# Tuning a nanobody against a Spiroplasma toprim domain protein

The target was a toprim domain-containing protein from Spiroplasma, possibly just one domain of it. The site combined a stretch of loop with neighbouring helical surfaces, and the binder was a 121-residue nanobody. All structures and changes in binding described here were computed, not measured.

Target sequence: MFVCLFCHNDLRDQTKLCVVSNFFDIIKIEATKVFNGVYHVLNGEINVKNGITPDKLTFPALESRMNDKIIKEVIIAVGATFEGEVTAQYLKTFLQSFDIKISRLAQGIPIYWWFFRLLLMR

Starting nanobody: QVQLVESGGGLVQAGGSLRLSCAASGYTDSIVINGWFRQAPGKEREGVAAMVSIDGNTLYADSVKGRFTISRDKGKNTVYLQMDSLKPEDTATYYCAALTRIGRNSYTIQWGQGTQVTVSS

In silico complex, binder last:
């Protein structure tokens, strides 16, 4: 299920959408406690080598969500690999027709390392 | 449908340069992303460079940044890979690829036949 996590949470900023590759990226970003918007999960990345095209990802659901005109800012938080960069560029092109601010999550924050330390302490 | 033909491969000395071409024919307006990939013997095919067709934005694998440049001639439906400061580890078969839109939510991937690049020390 391509869940619009926090979409009905009045405490969350419904105008800010963070686009992630998979559900576990939400856990990593939430652990930083710096993002108060909502998420869209692509459920993968575009991967030409392995035949993963945009229609195998959740772009139709993203389009539907953007057409509601509630979202004013999209933060792209896909990985910094070649596939992540391809996906990020496609996202920018996909989103160009909407009147929104587009930004990319800063790289180099060891979010997953902090998360793994909490797991290991259990 | 889109057809891709690579050319420009060959043998070149380390530190040298080579320019690959990828000529596209058919429904070329359907191309969303052009890409260059390479495969060395015994290794997996890997992405090298890509260009988004509509705005020309480019991206590169870390191993080639600053040495390779993807560009295009829209009038000739041709995408290029300029390869400078070549190293023996750049030796591979180079493939052109295109992500193409064939419907509102329908895509396919087209590959060229590949062109050999050999970099001697």
């Amino acid at each position: 299920m391509f869940v619009c996590l926090f979409c009905h949470n009045d405490l969350r900023d419904q105008t800010k959408l963070c686009v992630v590759s998979n559900f576990f990226d939400i856990i990593k970003i939430e652990a930083t406690k710096v993002f108060n918007g909502v998420y869209h999960v692509l459920n993968g990345e575009i991967n030409v080598k392995n035949g993963i095209t945009p229609d195998k990802l959740t772009f139709p659901a993203l389009e539907s969500r953007m057409n509601d005109k509630i979202i004013k800012e999209v933060i792209i938080a896909v990985g910094a690999t070649f596939e992540g960069e391809v996906t990020a560029q496609y996202l920018k092109t996909f989103l160009q027709s909407f009147d929104i601010k587009i930004s990319r999550l800063a790289q180099g924050i060891p979010i997953y390392w902090w998360f793994f330390r909490l797991l290991l302490m259990r | 449908q889109v057809q891709l033909v690579e050319s420009g491969g060959g043998l070149v000395q380390a530190g040298g340069s080579l320019r690959l071409s990828c000529a596209a024919s058919g429904y070329t307006d359907s191309i969303v992303i052009n890409g260059w990939f390479r495969q060395a013997p015994g290794k997996e095919r890997e992405g090298v460079a890509a260009m988004v067709s509509i705005d020309g934005n480019t991206l590169y694998a870390d191993s080639v940044k600053g040495r390779f440049t993807i560009s295009r001639d829209k009038g000739k439906n041709t995408v290029y890979l300029q390869m400078d400061s070549l190293k023996p580890e750049d030796t591979a078969t180079y493939y052109c690829a295109a992500l193409t839109r064939i419907g509102r939510n329908s895509y396919t991937i087209q590959w060229g036949q590949g062109t050999q690049v050999t970099v001697s020390s």

Numbering is sequential along each chain and follows no antibody scheme. At the start, the binder's CDR2 faced the target's helical surface from Phe82 to Thr93, with Val32 of CDR1 against the target's Tyr90. CDR3 lay across the target's Val48, Gly51, Thr53, Pro54 and Asp55 and reached Glu63. Framework residues Phe37, Arg45 and Trp111 met the target's loop at Val48 and Lys49.

## Trial 1: V32S + A97L

The predicted effect of V32S + A97L was much weaker binding. The binder's Val32 had rested against the target's Tyr90, while Ala97 in CDR3 only grazed the target's Val48. The variant could not be placed reliably. Serine may have given up a useful nonpolar contact, or leucine may have crowded the loop. The starting design stayed.

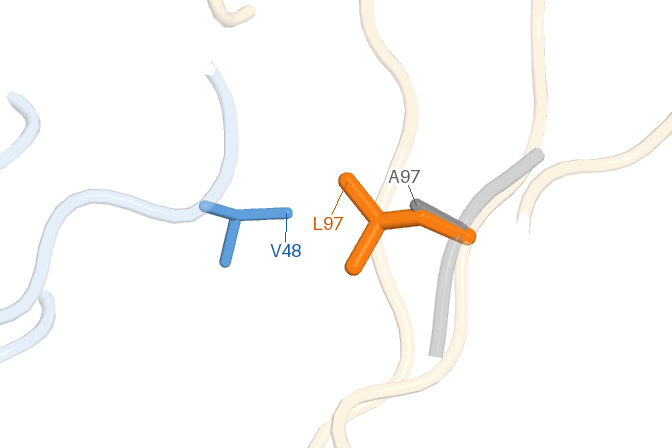
A97L near the target's Val48, with the variant laid onto the earlier pose; the old side chain is gray, the new one orange and target residues blue. Each close-up shows one of several predicted models, with close polar atoms joined by dashes; the text counts only contacts that most of the models share.

## Trial 2: V52F

The V52F variant was predicted to bind better. In CDR2, valine had touched the target's Gln89 and Thr93, whereas phenylalanine lay against Val86, Gln89 and Tyr90. The ring probably covered this largely nonpolar helical patch more fully. That evidently outweighed the loss of the binder's Asn57 hydrogen bond to Gln89 and of Leu59's contacts with Phe82 and Gln89. The binder's Tyr107 also gained a backbone hydrogen bond to the target's Asp55. V52F was carried forward.

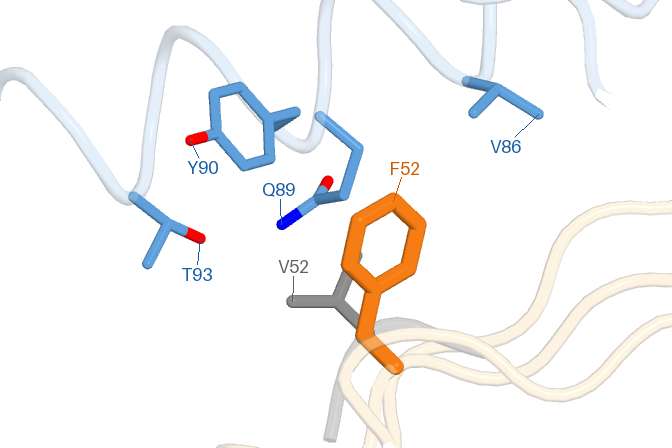
V52F with the target's Val86, Gln89, Tyr90 and Thr93.

## Trial 3: N105Y + I109W

N105Y + I109W would be expected to compromise binding severely. Both positions are in CDR3, where Asn105 had met the target's Asp55 and Ile109 had sat against Val48, Gly51 and Thr53. No dependable pose emerged. Tryptophan may have been too bulky so close to the loop's backbone, though the tyrosine could also have contributed. Neither was kept.

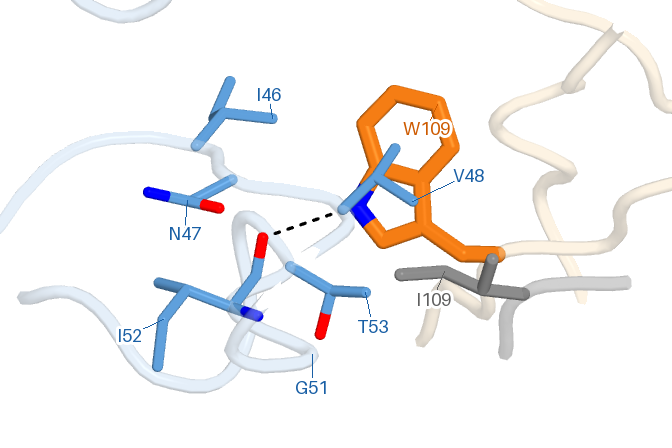
I109W beside the target's Ile46, Asn47, Val48, Gly51, Ile52 and Thr53.

## Trial 4: L59K + I109Y

L59K + I109Y was predicted to be strongly destabilizing for binding, and the model settled on no clear complex. Leu59 in CDR2 had leaned on the target's Glu85 and Val86. Lysine might pair with a glutamate, but it would also bring charge next to the valine, while tyrosine at 109 would put a ring against the target's loop. Either could have been responsible, and both were dropped.

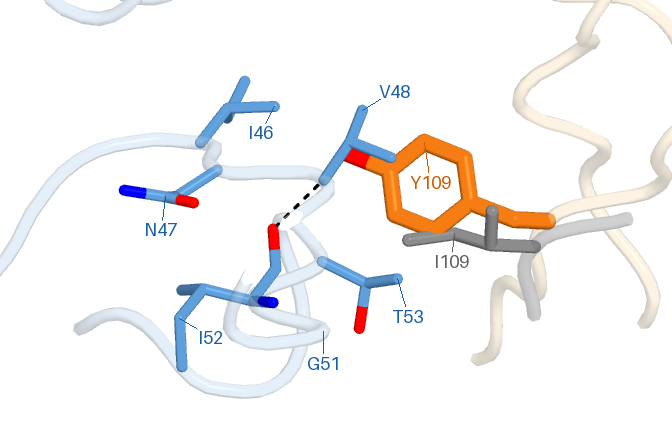
I109Y beside the target's loop, including Val48, Gly51 and Thr53.

## Trial 5: F52Y

Once F52Y was made, the modelled interaction was badly undermined. The tyrosine kept phenylalanine's contacts with the target's Gln89 and Tyr90, but at Val86 it traded packing for a hydrogen bond to the backbone. A hydroxyl must shed water to enter an interface, and the new bond probably did not repay that cost. Phe52 stayed.

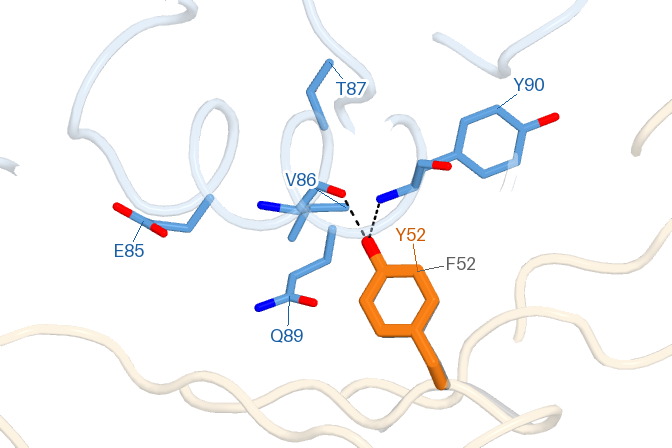
F52Y with the target's Glu85, Val86, Thr87, Gln89 and Tyr90.

## Trial 6: F52M + L59Y

The computed effect of F52M + L59Y was a large loss of binding. These CDR2 positions had together covered the target's Glu85, Val86, Gln89 and Tyr90. Methionine replaced a flat ring with a flexible chain, and tyrosine added bulk alongside it. With the pose uncertain, neither effect could be traced, and the pair was discarded.

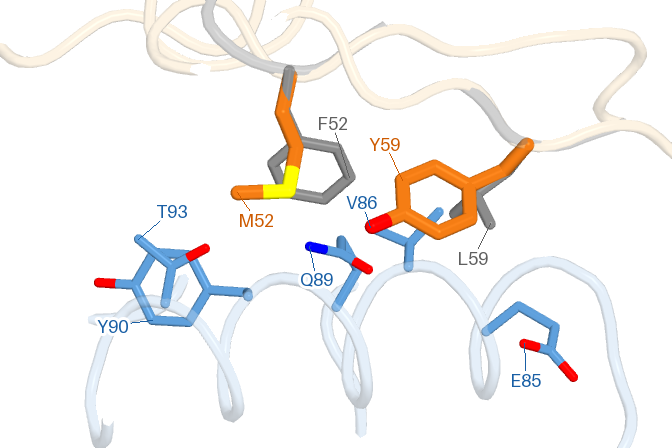
F52M + L59Y laid onto the earlier pose, with the target's Glu85, Val86, Gln89, Tyr90 and Thr93.

## Trial 7: F52W + D55N

The F52W + D55N variant was predicted to bind far worse. Tryptophan still met the target's Val86 and Gln89 but lost Tyr90, suggesting that the larger ring fitted less well. The binder's Asp55, in CDR2, had only brushed the target's Gln89 and Thr93, and asparagine brushed Thr93 alone. Renewed contact between the binder's Leu59 and the target's Phe82 did not compensate. Neither substitution was retained.

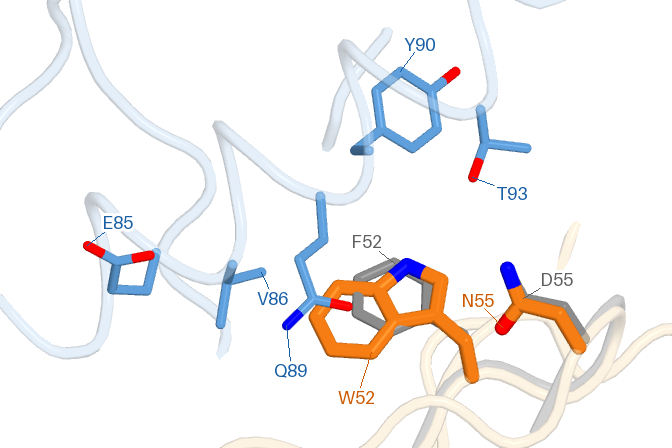
F52W + D55N with the target's Glu85, Val86, Gln89, Tyr90 and Thr93.

## Trial 8: D55S + L59H

D55S + L59H would be expected to impair binding greatly, and the variant had no trustworthy pose. The binder's Asp55 had made little contact, so the more obvious suspect was the polar histidine replacing leucine beside the target's Glu85 and Val86. The trial did not separate the two, and the V52F design remained the best design so far.

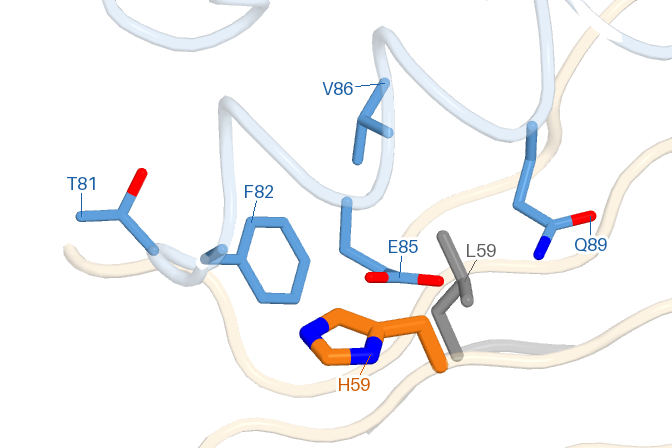
L59H with the target's Thr81, Phe82, Glu85, Val86 and Gln89.

## Trial 9: N57S + Y107F

N57S + Y107F was predicted to stabilize binding. In CDR2, Asn57 had simply rested against the target's Gln89, and the shorter serine formed a hydrogen bond to it. In CDR3, phenylalanine kept tyrosine's contacts with the target's Thr53, Pro54 and Asp55, while the hydrogen bond to Tyr90 and the backbone bond to Asp55 disappeared. The gain could have come from the serine's bond, a less polar ring, or both. Both were carried forward.

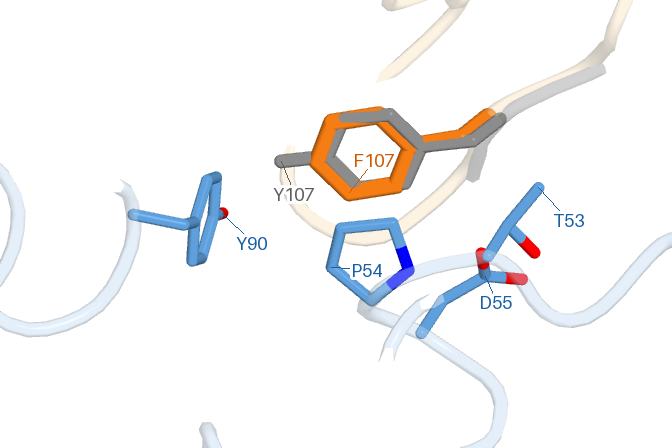
Y107F with the target's Thr53, Pro54, Asp55 and Tyr90.

## Trial 10: I109F

With I109F, the modelled interaction was greatly weakened. Phenylalanine kept isoleucine's contacts with the target's Val48, Gly51 and Thr53 and added Asn47. However, the binder's framework lost its hold on the target's Lys49 through both the Arg45 backbone hydrogen bond and Trp111, gaining only a contact from Glu44. The ring probably shifted the framework against the loop, which would fit the earlier results with aromatics here. Ile109 stayed.

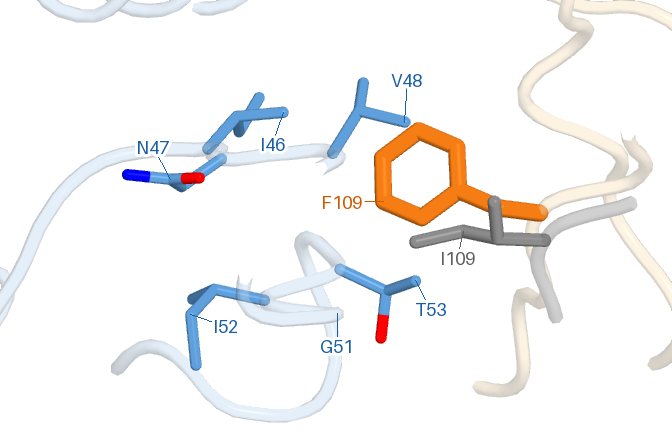
I109F beside the target's Ile46, Asn47, Val48, Gly51, Ile52 and Thr53.

## Trial 11: I33F + N34T

The predicted effect of I33F + N34T was stronger binding. In CDR1, Ile33 had scarcely reached the target's Val86, whereas phenylalanine nestled against Ile46, Val48 and Val86, linking nonpolar side chains from the loop and the helix. Position 34 made no steady target contact as either residue. The ring was the more plausible source of the gain, although an indirect contribution from threonine could not be excluded. The pair joined the best design so far.

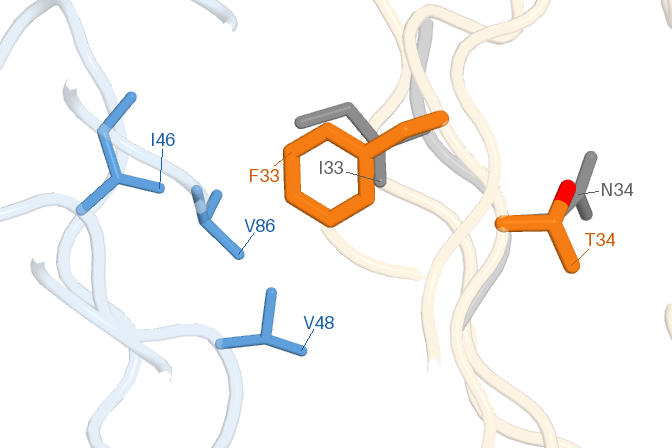
I33F + N34T with the target's Ile46, Val48 and Val86.

## Trial 12: F52Y + N105Y

The F52Y + N105Y variant was predicted to bind worse. The binder's Tyr52 again exchanged packing against the target's Val86 for a backbone hydrogen bond. Its Tyr105 left the target's Asp55 to touch Pro60 and hydrogen-bond to Glu63. Since F52Y had already fared poorly alone, this said little about Tyr105 itself. Both were set aside.

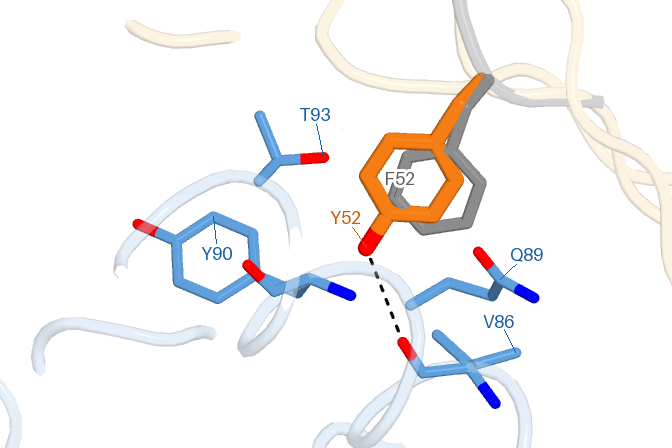
F52Y with the target's Val86, Gln89, Tyr90 and Thr93.

## Trial 13: F33L + I109E

F33L + I109E would be expected to compromise binding. Leucine at 33 lost the target's Ile46 and Val48 and only skimmed Val86. Glutamate at 109 made just glancing contact with the target's Val48, Gly51 and Thr53, none of which offers a complementary charge. Both changes thinned the nonpolar packing, and neither was kept.

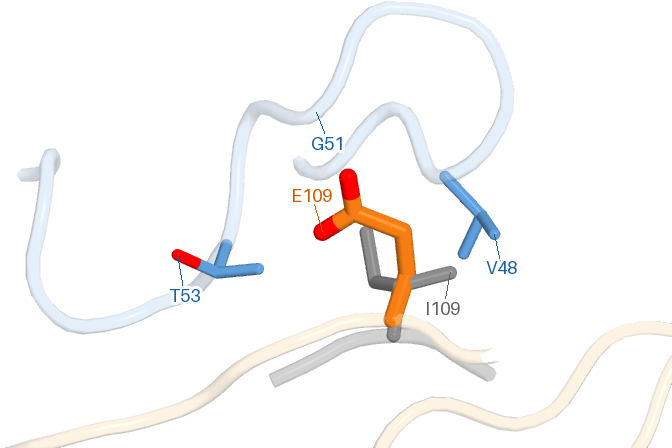
I109E with the target's Val48, Gly51 and Thr53.

## Trial 14: F33I + N105G

F33I + N105G was predicted to destabilize binding. Restoring isoleucine at 33 gave up the target's Ile46 and Val48 and left a faint touch on Val86. Glycine at 105 all but lost the target's Asp55 and may have made CDR3 more flexible. The result fitted a need for the ring's reach at 33 without isolating it, and the variant was dropped.

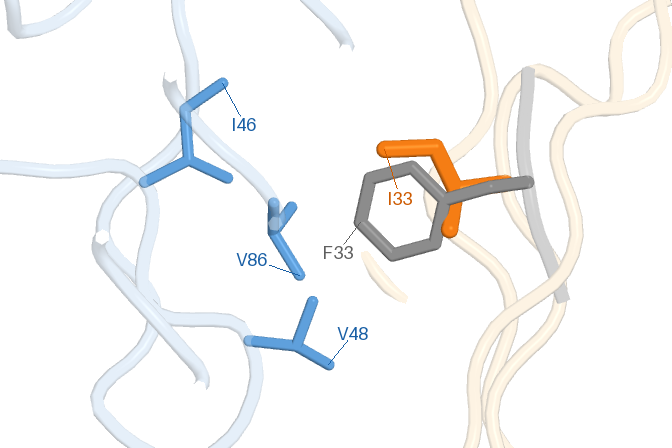
F33I with the target's Ile46, Val48 and Val86.

## Trial 15: V32W + N105R

Once V32W + N105R was made, the modelled interaction weakened. Tryptophan at 32 added the target's Gln89 to its contact with Tyr90, and arginine at 105 left Asp55 for Pro60 and a salt bridge with Glu63. The binder's Asp55 also gained a hydrogen bond to Gln89, and its Phe107 reached Tyr90. But the binder's Phe33 lost Ile46, Phe52 lost Tyr90 and Ile54 lost Thr93. The bulky tryptophan may have displaced well-seated neighbours. Neither change was adopted.

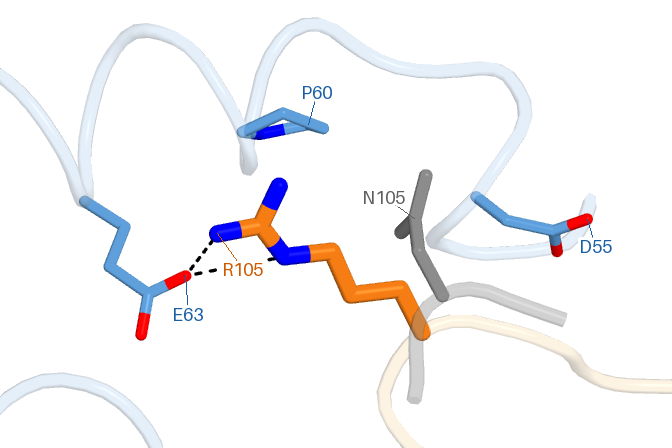
N105R with the target's Asp55, Pro60 and Glu63.

## Trial 16: F52Y

In the background now containing Phe33, the predicted effect of F52Y was weaker binding. Tyrosine hydrogen-bonded to the target's backbone at Val86 and Tyr90 and still lay against Gln89 and Tyr90, but lost phenylalanine's packing with Val86. Even with these bonds, the patch appeared to prefer a plain nonpolar ring, so Phe52 remained.

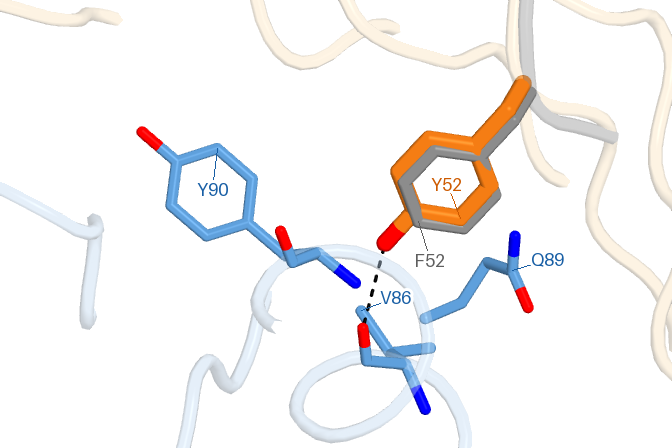
F52Y with the target's Val86, Gln89 and Tyr90.

## Trial 17: L99V + F107I

The L99V + F107I variant was predicted to bind much worse, and its position on the target was unresolved. In CDR3, Leu99 and Phe107 had jointly covered the target's Thr53 and Pro54, with Phe107 extending to Asp55. Both replacements were smaller and beta-branched, and may have left that surface poorly covered. They were not carried forward.

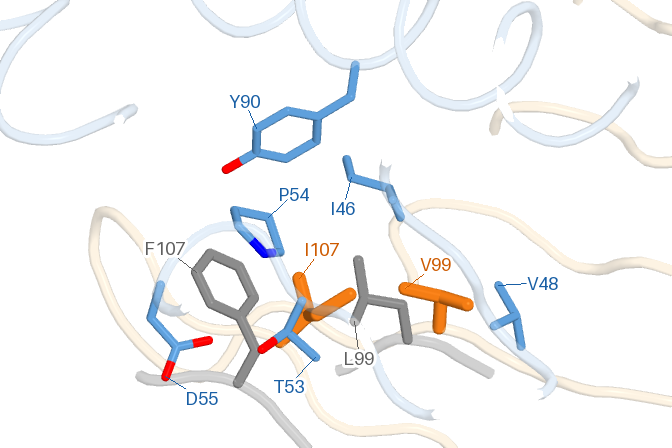
L99V + F107I laid onto the earlier pose, with target residues including Thr53, Pro54, Asp55 and Tyr90.

## Trial 18: I54L + I109W

I54L + I109W would be expected to damage binding severely. In CDR2, Ile54 had sat against the target's Thr93, whereas leucine only grazed Thr93 and Gln96. Tryptophan at 109 kept the target's Val48 and Gly51 and gained Ile46 and Asn47, but lost Thr53. The binder's Phe107 gained a backbone hydrogen bond to the target's Asp55, yet Arg45 lost its bond to Lys49, Phe33 lost Val48 and Leu59 lost Phe82. This resembled the disruption from I109F, though I54L may have added to it. Both were rejected.

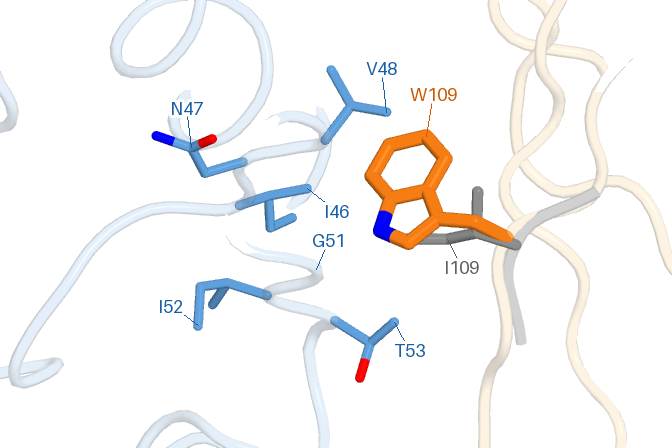
I109W beside the target's Ile46, Asn47, Val48, Gly51, Ile52 and Thr53.

## The resulting design

The best design overall came from trial 11 and carried I33F + N34T + V52F + N57S + Y107F. It was predicted to bind far better than the starting nanobody, with a confidently modelled interface.

Final sequence: QVQLVESGGGLVQAGGSLRLSCAASGYTDSIVFTGWFRQAPGKEREGVAAMFSIDGSTLYADSVKGRFTISRDKGKNTVYLQMDSLKPEDTATYYCAALTRIGRNSFTIQWGQGTQVTVSS

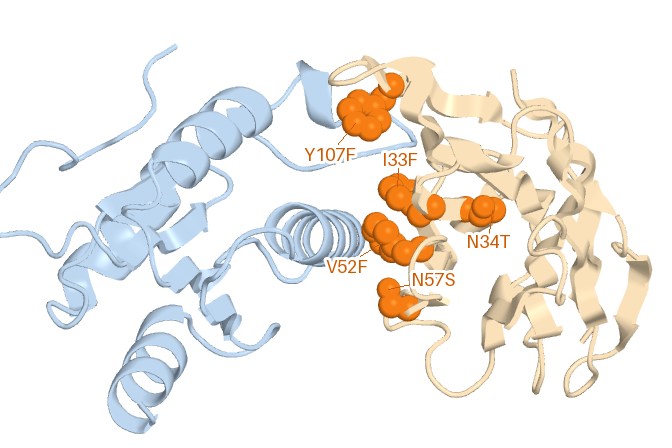
The whole final complex, with the target pale blue, the binder pale orange and side chains that differ from the start as orange spheres.

## What this target wants from a binder

The predictions favored closely fitted nonpolar side chains across the loop and helix. The clearest preference was for phenylalanine at binder position 52, against the target's Val86, Gln89 and Tyr90. They also favored Phe33, spanning the target's Ile46, Val48 and Val86, and Phe107 beside Leu99 over Thr53 and Pro54. A small polar Ser57 suited the target's Gln89. Support for these latter choices came only from paired substitutions.

Elsewhere, the predictions favored keeping the binder's aliphatic residues: Ile109 against the target's Val48, Gly51 and Thr53 and, less certainly, Val32 against Tyr90, Ile54 against Thr93, and Leu59 against Phe82, Glu85 and Val86. The framework also carried part of the interface, with Phe37 and Trp111 against the target's Val48 and Arg45 making a backbone hydrogen bond to Lys49.

The clearest things to avoid were a hydroxyl on the ring at 52 and an aromatic at 109. Variants with polar or charged residues at 59, a charge at 109 or smaller side chains at 33 also fared worse, though always alongside another change. New hydrogen bonds and salt bridges did not rescue predicted binding when the existing packing was disturbed.